A nanobody against glutaredoxin from Endozoicomonas montiporae

The target is a glutaredoxin from the bacterium Endozoicomonas montiporae, a member of a family of small redox proteins. The site comprises one face of a helix, its flanking loops and neighboring strands. The binder is a nanobody of 118 residues, numbered sequentially rather than by an antibody convention.

Target sequence: MRITMVKKRMADGLHCKKCIDVQKRLEESGFVSRITHFADYVENDAGSEGALLADYYQVDKAPFFIVEEEGKEARIYTIYFKLVKDVLEKTAA

Starting nanobody: QVQLVEYGGGSVQAGGYLRLSCVASGSISNFDIMGWYRQAPGKERELVASITRGSRTFYADSVKGRFTISRDNAKNTVYLQMNSLKPEDTAVYYCAAYRFYLGFTSYWGQGTQVTVSS

A model of the two together, with the target as the first chain:
């Protein structure tokens, strides 16, 4: 299982407020080690990794999560608690 | 290993047109996104246009209505038709391809120079 977290990076170089809050929740819950890759959606850079992913999956929110398993379609989560309930609590690391 | 090679760069007067080609050494149907970037002297590289596996397109605001990205899977080629060219379009143009399956992999061409004279 591969889990990518896409965070929006603002023009000032800082991540968006919601991205910071969700990152903190991941750290406090002990789930942060389940995130295998972090990608930045850089504001005003449509060619950044996170911007390409957001366009490809047609996601208009940040942060969001891409959950991948071999042989399965990717699952997209824009709501942290749904990621926890559907994926993190239901699968071993 | 996939290789990308750009063709079709050159010099043209303002108001002219050019068509760039990006030929892949393998099947382009394996990429999730392909696109064209450009980099002018002293500037950061920027995405100009992209096309997804499902043929959905993106254009930077500066080229919208003037540039068209397309692909031909049978020829393993992605095109950039550049119309109504302006001096500010002068740059090295790079083809890029991305695969997102269980990872993030990018492939880049060597670039082709486009020069637009006043």
């Amino acid at each position: 299982m591969r889990i990518t977290m896409v965070k929006k990076r603002m023009a000032d170089g800082l991540h968006c407020k919601k991205c910071i809050d969700v990152q903190k929740r991941l750290e406090e819950s002990g789930f942060v080690s389940r995130i295998t890759h972090f990608a930045d959606y850089v504001e005003n850079d449509a060619g950044s990794e996170g911007a390409l992913l957001a366009d490809y999956y047609q996601v208009d929110k940040a942060p969001f999560f891409i959950v991948e398993e071999e042989g399965k379609e990717a699952r997209i989560y824009t709501i942290y608690f749904k990621l926890v309930k559907d994926v993190l609590e239901k699968t071993a690391a | 290993q996939v290789q990308l090679v750009e063709y079709g760069g050159g010099s043209v007067q303002a108001g002219g047109y050019l068509r760039l080609s990006c030929v892949a050494s393998g099947s382009i149907s394996n990429f999730d996104i392909m696109g064209w970037y450009r980099q002018a002297p002293g500037k950061e590289r920027e995405l100009v246009a992209s096309i997804t596996r499902g043929s959905r397109t993106f254009y930077a605001d500066s080229v919208k209505g003037r540039f068209t990205i397309s692909r031909d899977n049978a020829k393993n080629t992605v095109y950039l038709q550049m119309n109504s060219l302006k001096p500010e379009d002068t740059a090295v143009y790079y083809c890029a391809a991305y695969r997102f399956y269980l990872g993030f992999t990018s492939y880049w061409g060597q670039g082709t120079q486009v020069t637009v004279s006043s």

In the starting model, the target helix presents Leu52, Leu53 and Tyr56 to binder residues Asp32 and Ile33 of CDR1, Thr52 of CDR2, and Tyr98 and Phe100 of CDR3. The binder's Arg56 pairs with target Asp55, and its Leu102 lies along an acidic stretch, Glu68 to Glu70. All structures and outcomes here are computed, not measured. Each variant is compared with the parent sequence, meaning the best design up to that point.

1. With Y101D, the modelled interface deteriorates. Binder Tyr101 in CDR3 only grazes target Glu68, Glu70 and Gly71, and the aspartate sits loosely by Arg2 instead. Binder Phe100 gains a backbone hydrogen bond to Arg2, but Leu102 loses its own to Glu68, along with packing on Glu68 and Glu70. Repulsion from the glutamates may displace the loop.

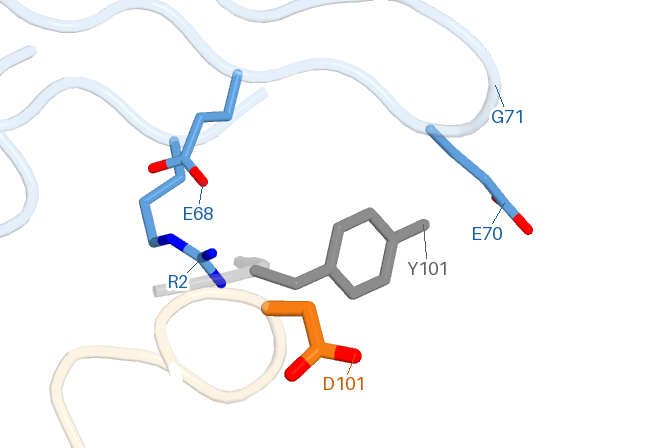
Y101D near target Arg2, Glu68 and Glu70, with the old side chain gray, the new one orange and target residues blue. The close-ups each come from a single predicted structure, whose polar contacts are dashed; only those that persist from model to model count as bonds in the text.

2. F100Y with L102R gives a far poorer predicted binder. In the parent, Phe100 covers target Leu52, Leu53 and Tyr56, while Leu102 holds the acidic stretch. Both mutations add polarity to these packing side chains, but the variant has no reliable docking geometry from which to apportion blame.

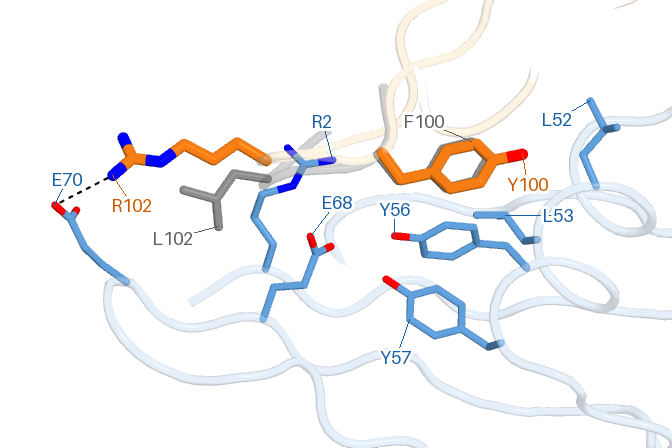
F100Y and L102R with target Leu52, Leu53, Tyr56, Glu68 and Glu70.

3. F58V and L102R together underperform badly in silico. Valine in CDR2 gives up the contact of Phe58 with target Ala46, and the hydrogen bonds from binder Tyr37 to target Gly47 and binder Arg56 to target Tyr56 disappear. Arginine might seem suited to the glutamates, yet it leaves them and merely brushes target Arg2.

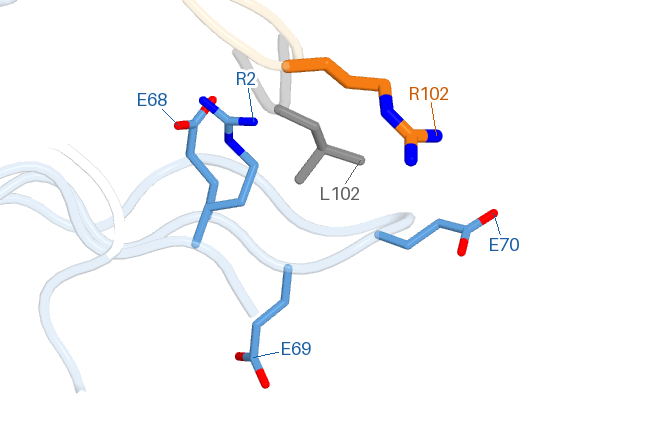
L102R with target Arg2, Glu68, Glu69 and Glu70.

4. The pair D32G and Y98G is expected to hurt greatly. Binder Asp32 hydrogen-bonds to target Tyr56, and Tyr98 rests on Leu52. Glycine removes both side chains and may loosen both loops, a plausible reason why no dependable complex emerges.

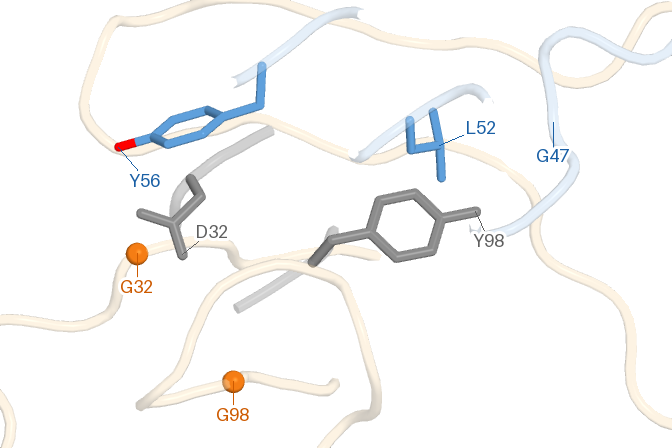
D32G and Y98G with target Gly47, Leu52 and Tyr56.

5. On combining L102A with F104Y, the modelled interaction gets weaker. Binder residue 104 moves from target Glu49 to Thr4, His37 and Leu53, and hydrogen-bonds to Thr4. Alanine at 102, however, keeps neither the packing on the acidic stretch nor the backbone bond to Glu68. The new contacts apparently do not repay that loss.

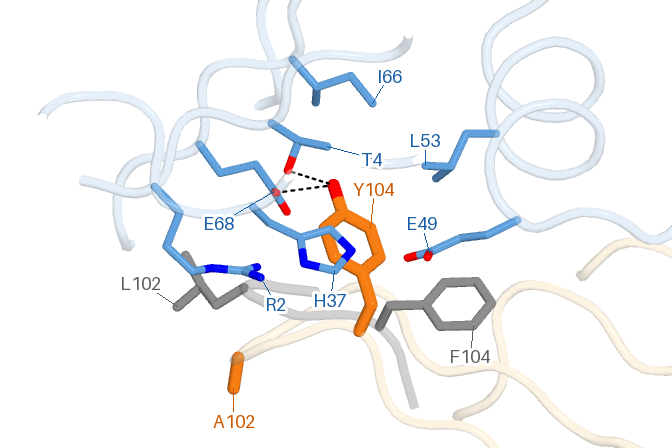
L102A and F104Y with target Arg2, Thr4, His37, Glu49, Leu53 and Glu68.

6. F58L plus Y101H makes a poorer predicted binder. Histidine, like the tyrosine before it, scarcely reaches target Glu68. Leucine fails to reproduce the packing of Phe58 on target Ala46, and binder Tyr37 again loses its bond to Gly47, hinting that the aromatic ring helps seat this edge of the interface.

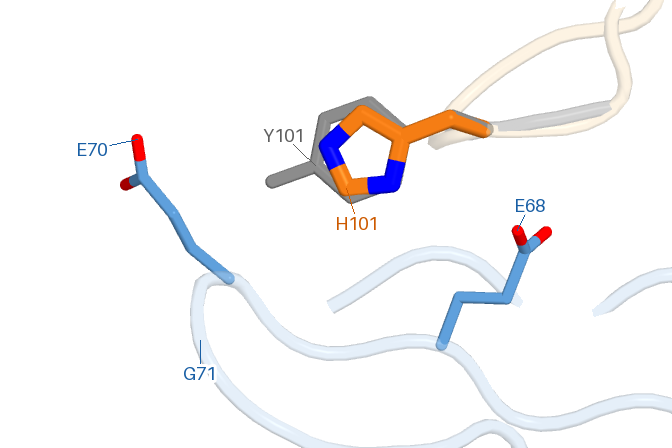
Y101H with target Glu68, Glu70 and Gly71.

7. When F100Y is paired with L102T, the modelled interface deteriorates sharply. No credible placement is found to replace the parent's contacts with the target helix and acidic stretch. F100Y is shared with variant 2, so a hydroxyl may be unwelcome by the target's leucines, although Leu102 is replaced both times.

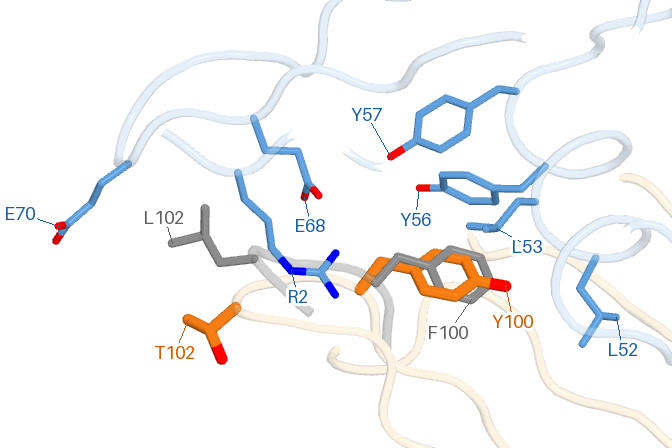
F100Y and L102T, laid onto the parent's pose, with target Leu52, Leu53, Tyr56 and Glu68.

8. G103P alone is expected to hurt severely. Binder Gly103 has only glancing contact with target Arg2 and Glu68, and proline has no persistent contact. Yet binder Leu102 releases Glu68, and even Asp32 loses its bond to target Tyr56. CDR3 probably needs a backbone shape here that glycine allows and proline's ring forbids.

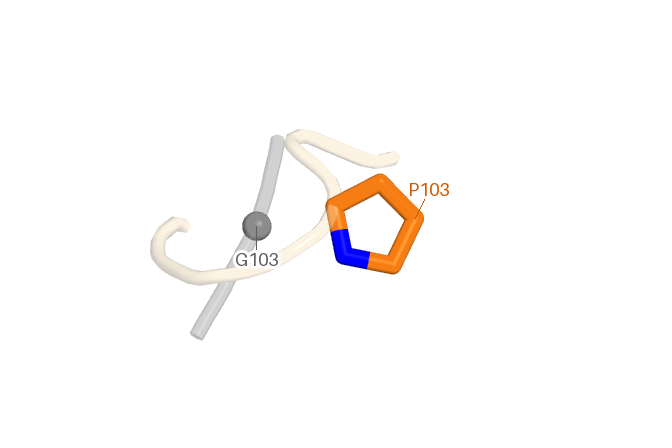
G103P, with the parent laid onto the variant's pose and no target residue near enough to draw.

9. The variant carrying I33N and F58L underperforms in silico. Binder Ile33 packs against target Leu52 and Tyr56, whereas the polar asparagine keeps hold of neither. Leu58 only skims Ala46, and the bond from binder Tyr37 to Gly47 is lost once more. A new hydrogen bond from binder Tyr101 to the Glu69 backbone seems insufficient compensation.

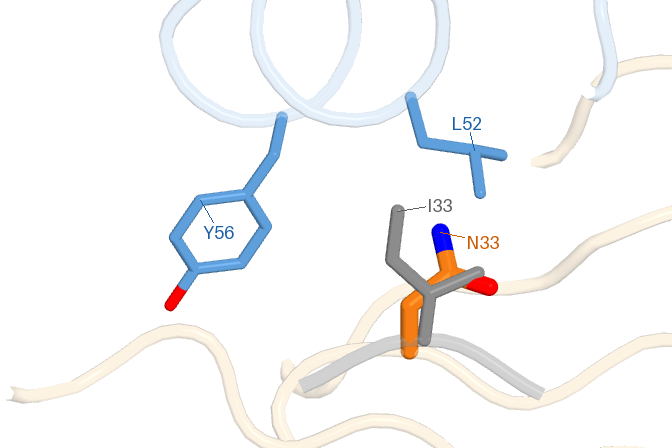
I33N with target Leu52 and Tyr56.

10. S55D leaves the modelled interface essentially unchanged. Neither serine nor aspartate at this CDR2 position makes lasting contact with the target. The adjacent binder Arg56 loses its packing on target Asp55, with little apparent cost, and the parent is retained.

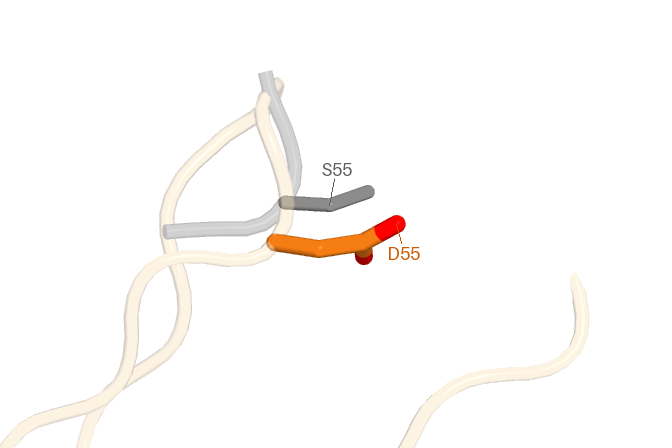
S55D, with no target residue near enough to draw.

11. With L102I and G103D, the modelled interaction gets much weaker. Binder residue 102 abandons the acidic stretch, and its backbone, like that of Phe100, now bonds to target Arg2, which Asp103 touches only lightly. Either the branching of isoleucine close to the backbone or the loss of glycine could reshape the loop.

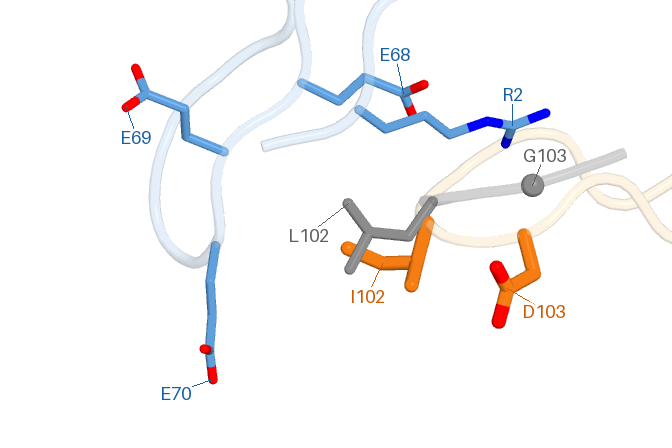
L102I and G103D with target Arg2, Glu68, Glu69 and Glu70.

12. S50H together with R56T is expected to hurt. In CDR2, histidine turns the marginal contact of Ser50 into packing and a hydrogen bond with target Asp55. Threonine, however, forfeits all that Arg56 provides: the salt bridge to Asp55, bonds to the backbone of Asp55 and Tyr56, and packing on Gln58. The long cationic side chain appears to be worth more.

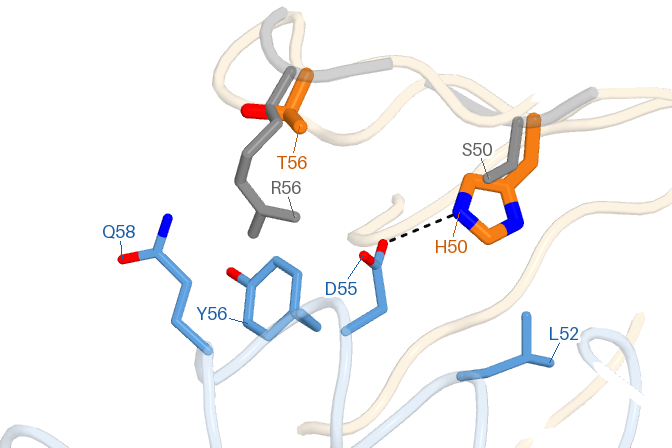
S50H and R56T with target Leu52, Asp55, Tyr56 and Gln58.

13. With R53D and Y101F, the modelled interface improves. Binder Arg53 hardly meets target Tyr56, but the shorter aspartate packs against it and forms a hydrogen bond. Phe101, lacking tyrosine's hydroxyl, settles onto Glu68 and Glu70, presumably against their aliphatic portions. Either mutation may supply the gain, and both enter the parent sequence.

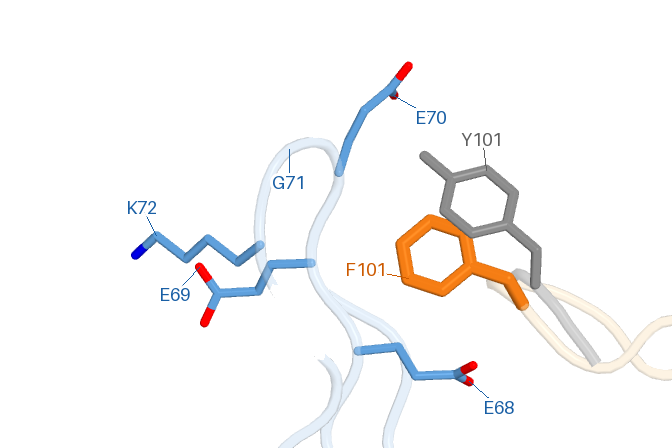
Y101F with target Glu68, Glu69, Glu70 and Lys72.

14. D32N yields a better predicted binder and is carried forward. Asparagine preserves the packing and hydrogen bond of aspartate with target Tyr56, while binder Phe101 gains a backbone bond to Glu68. The local contacts do not explain the gain, though shedding a negative charge may help now that binder Asp53 engages the same tyrosine.

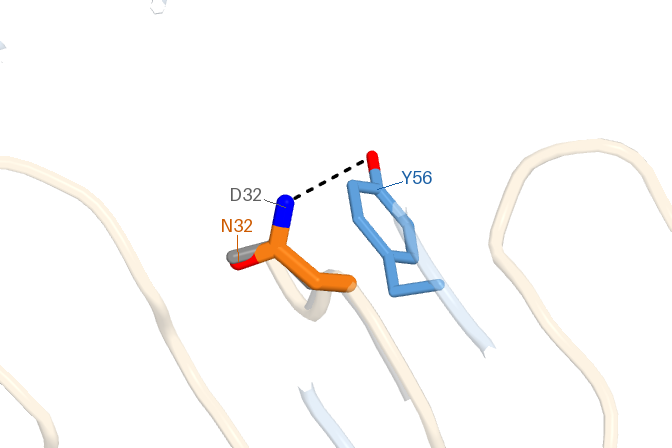
D32N with target Tyr56.

15. Y98R underperforms the new parent in silico. Arginine still lies on target Leu52, as tyrosine does, but binder Phe101 loses its backbone bond to Glu68. A flexible, charged side chain may be a less suitable cover for leucine than a flat ring.

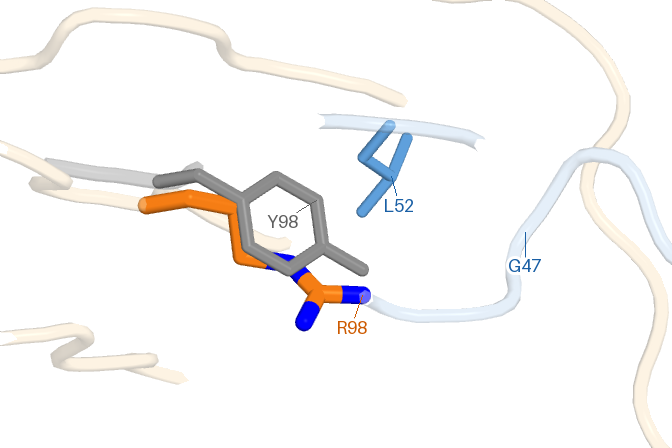
Y98R with target Gly47 and Leu52.

16. G103K combined with F104I is a much poorer predicted binder. Ile104 keeps the contact with target Glu49 and also meets His37 and Leu53, but Lys103 finds no stable partner. Binder Phe101 and Leu102 both lose packing on Glu68, and the Leu102 backbone bonds to Arg2. The shift resembles variant 11, again pointing toward the loss of glycine.

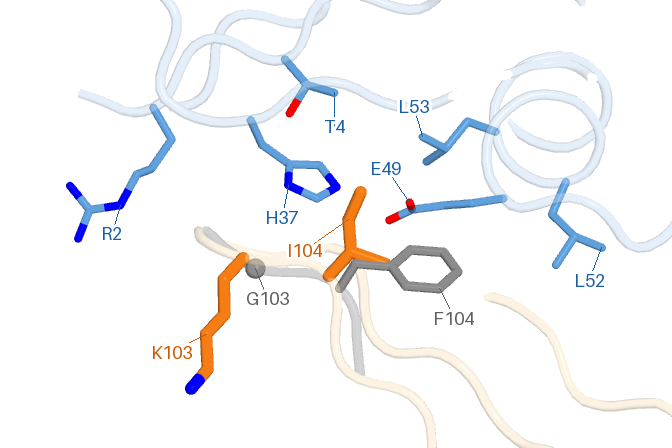
G103K and F104I with target Arg2, His37, Glu49 and Leu53.

17. Y98H with F100V outperforms the parent in silico, and both mutations are kept. Histidine maintains a ring on target Leu52. Valine retains the contacts of Phe100 with Leu53 and Tyr56 and adds Tyr57. Nearby, binder Phe101 reaches Ala74, Leu102 packs on Glu69 and Phe104 meets Leu52. The smaller side chains may let CDR3 sit closer, outweighing the lost backbone bond from Phe101 to Glu68.

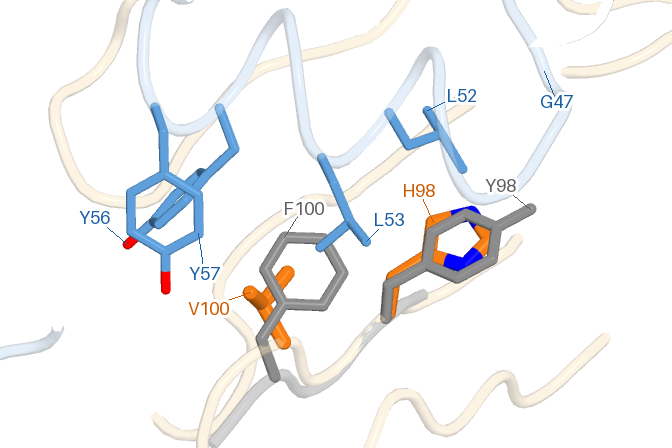
Y98H and F100V with target Leu52, Leu53, Tyr56 and Tyr57.

18. After D53A and F104Y, the modelled interaction gets far weaker. Alanine cannot supply the hydrogen bond of binder Asp53 to target Tyr56 and loses the packing too. Tyr104 keeps Glu49 but not the Leu52 and Leu53 contacts of phenylalanine, and binder Val100 slips off Tyr57. Both mutations reduce contact with the helix, so their shares cannot be separated.

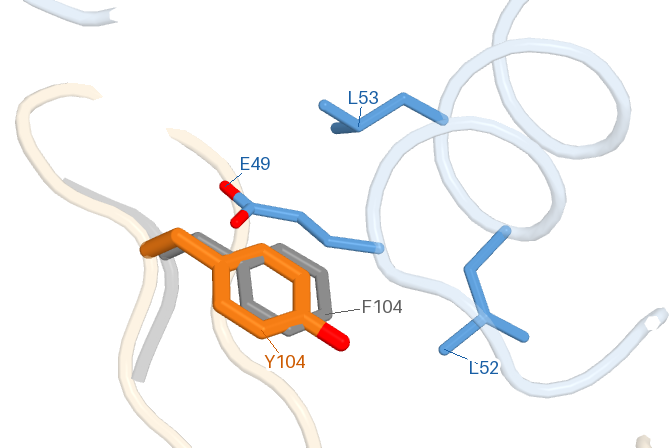
F104Y with target Glu49, Leu52 and Leu53.

19. L102E with F104L performs about the same in silico, and the parent stands. Glutamate trades leucine's packing on the acidic stretch for a salt bridge to target Arg2, while preserving the backbone bond to Glu68. Leu104 gains a backbone bond to Glu49 but loses Leu53, and binder Phe101 leaves Ala74. Gains and losses appear to cancel.

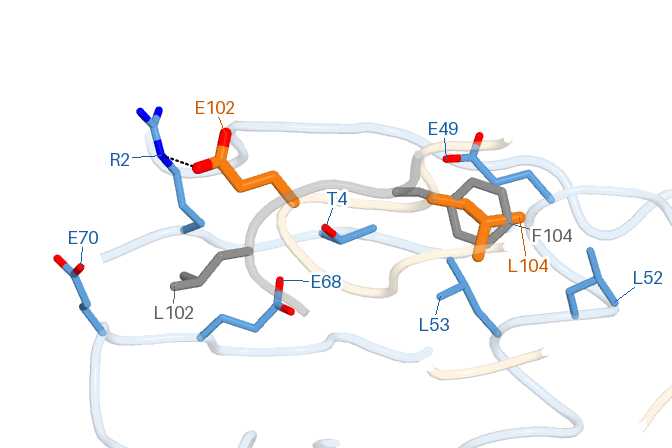
L102E and F104L with target Arg2, Glu49, Leu52, Leu53 and Glu68.

The best design overall is variant 17, which carries D32N, R53D, Y98H, F100V and Y101F. It is a far better predicted binder than the starting nanobody, and its interface is modelled with confidence.

Final nanobody: QVQLVEYGGGSVQAGGYLRLSCVASGSISNFNIMGWYRQAPGKERELVASITDGSRTFYADSVKGRFTISRDNAKNTVYLQMNSLKPEDTAVYYCAAHRVFLGFTSYWGQGTQVTVSS

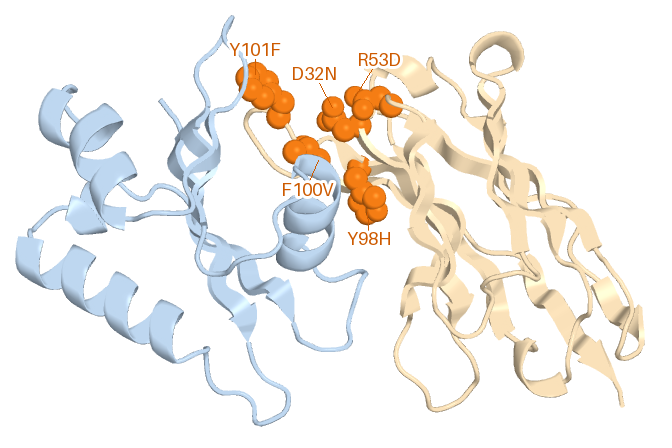
The final complex, with the target pale blue, the binder pale orange and side chains that differ from the start as orange spheres.

The predictions favor a binder that surrounds target Tyr56 and covers the adjoining Leu52 and Leu53. Short hydrogen-bonding side chains, Asn32 and Asp53, suit the tyrosine, with Ile33 and Thr52 packing alongside. The helix also accommodates a ring at binder position 98, compact nonpolar valine at 100 and phenylalanine at 104. At its edges, the models favor binder Arg56 against target Asp55 and Phe58 against Ala46.

On the acidic stretch, they favor packing from binder Phe101 and Leu102, with the backbone of 102 bonded to target Glu68 and glycine at 103. Glutamate at 102 is tolerated alongside Leu104, with that bond intact. Mutations to avoid on their own evidence are aspartate at 101, proline at 103 and arginine at 98. Tyrosine at 100 or 104, arginine at 102 and replacements of Ile33, Arg56 or Phe58 are also suspect, though seen only in combination. Throughout, new contacts with target Arg2 bring no predicted benefit when CDR3 loosens its hold on Glu68.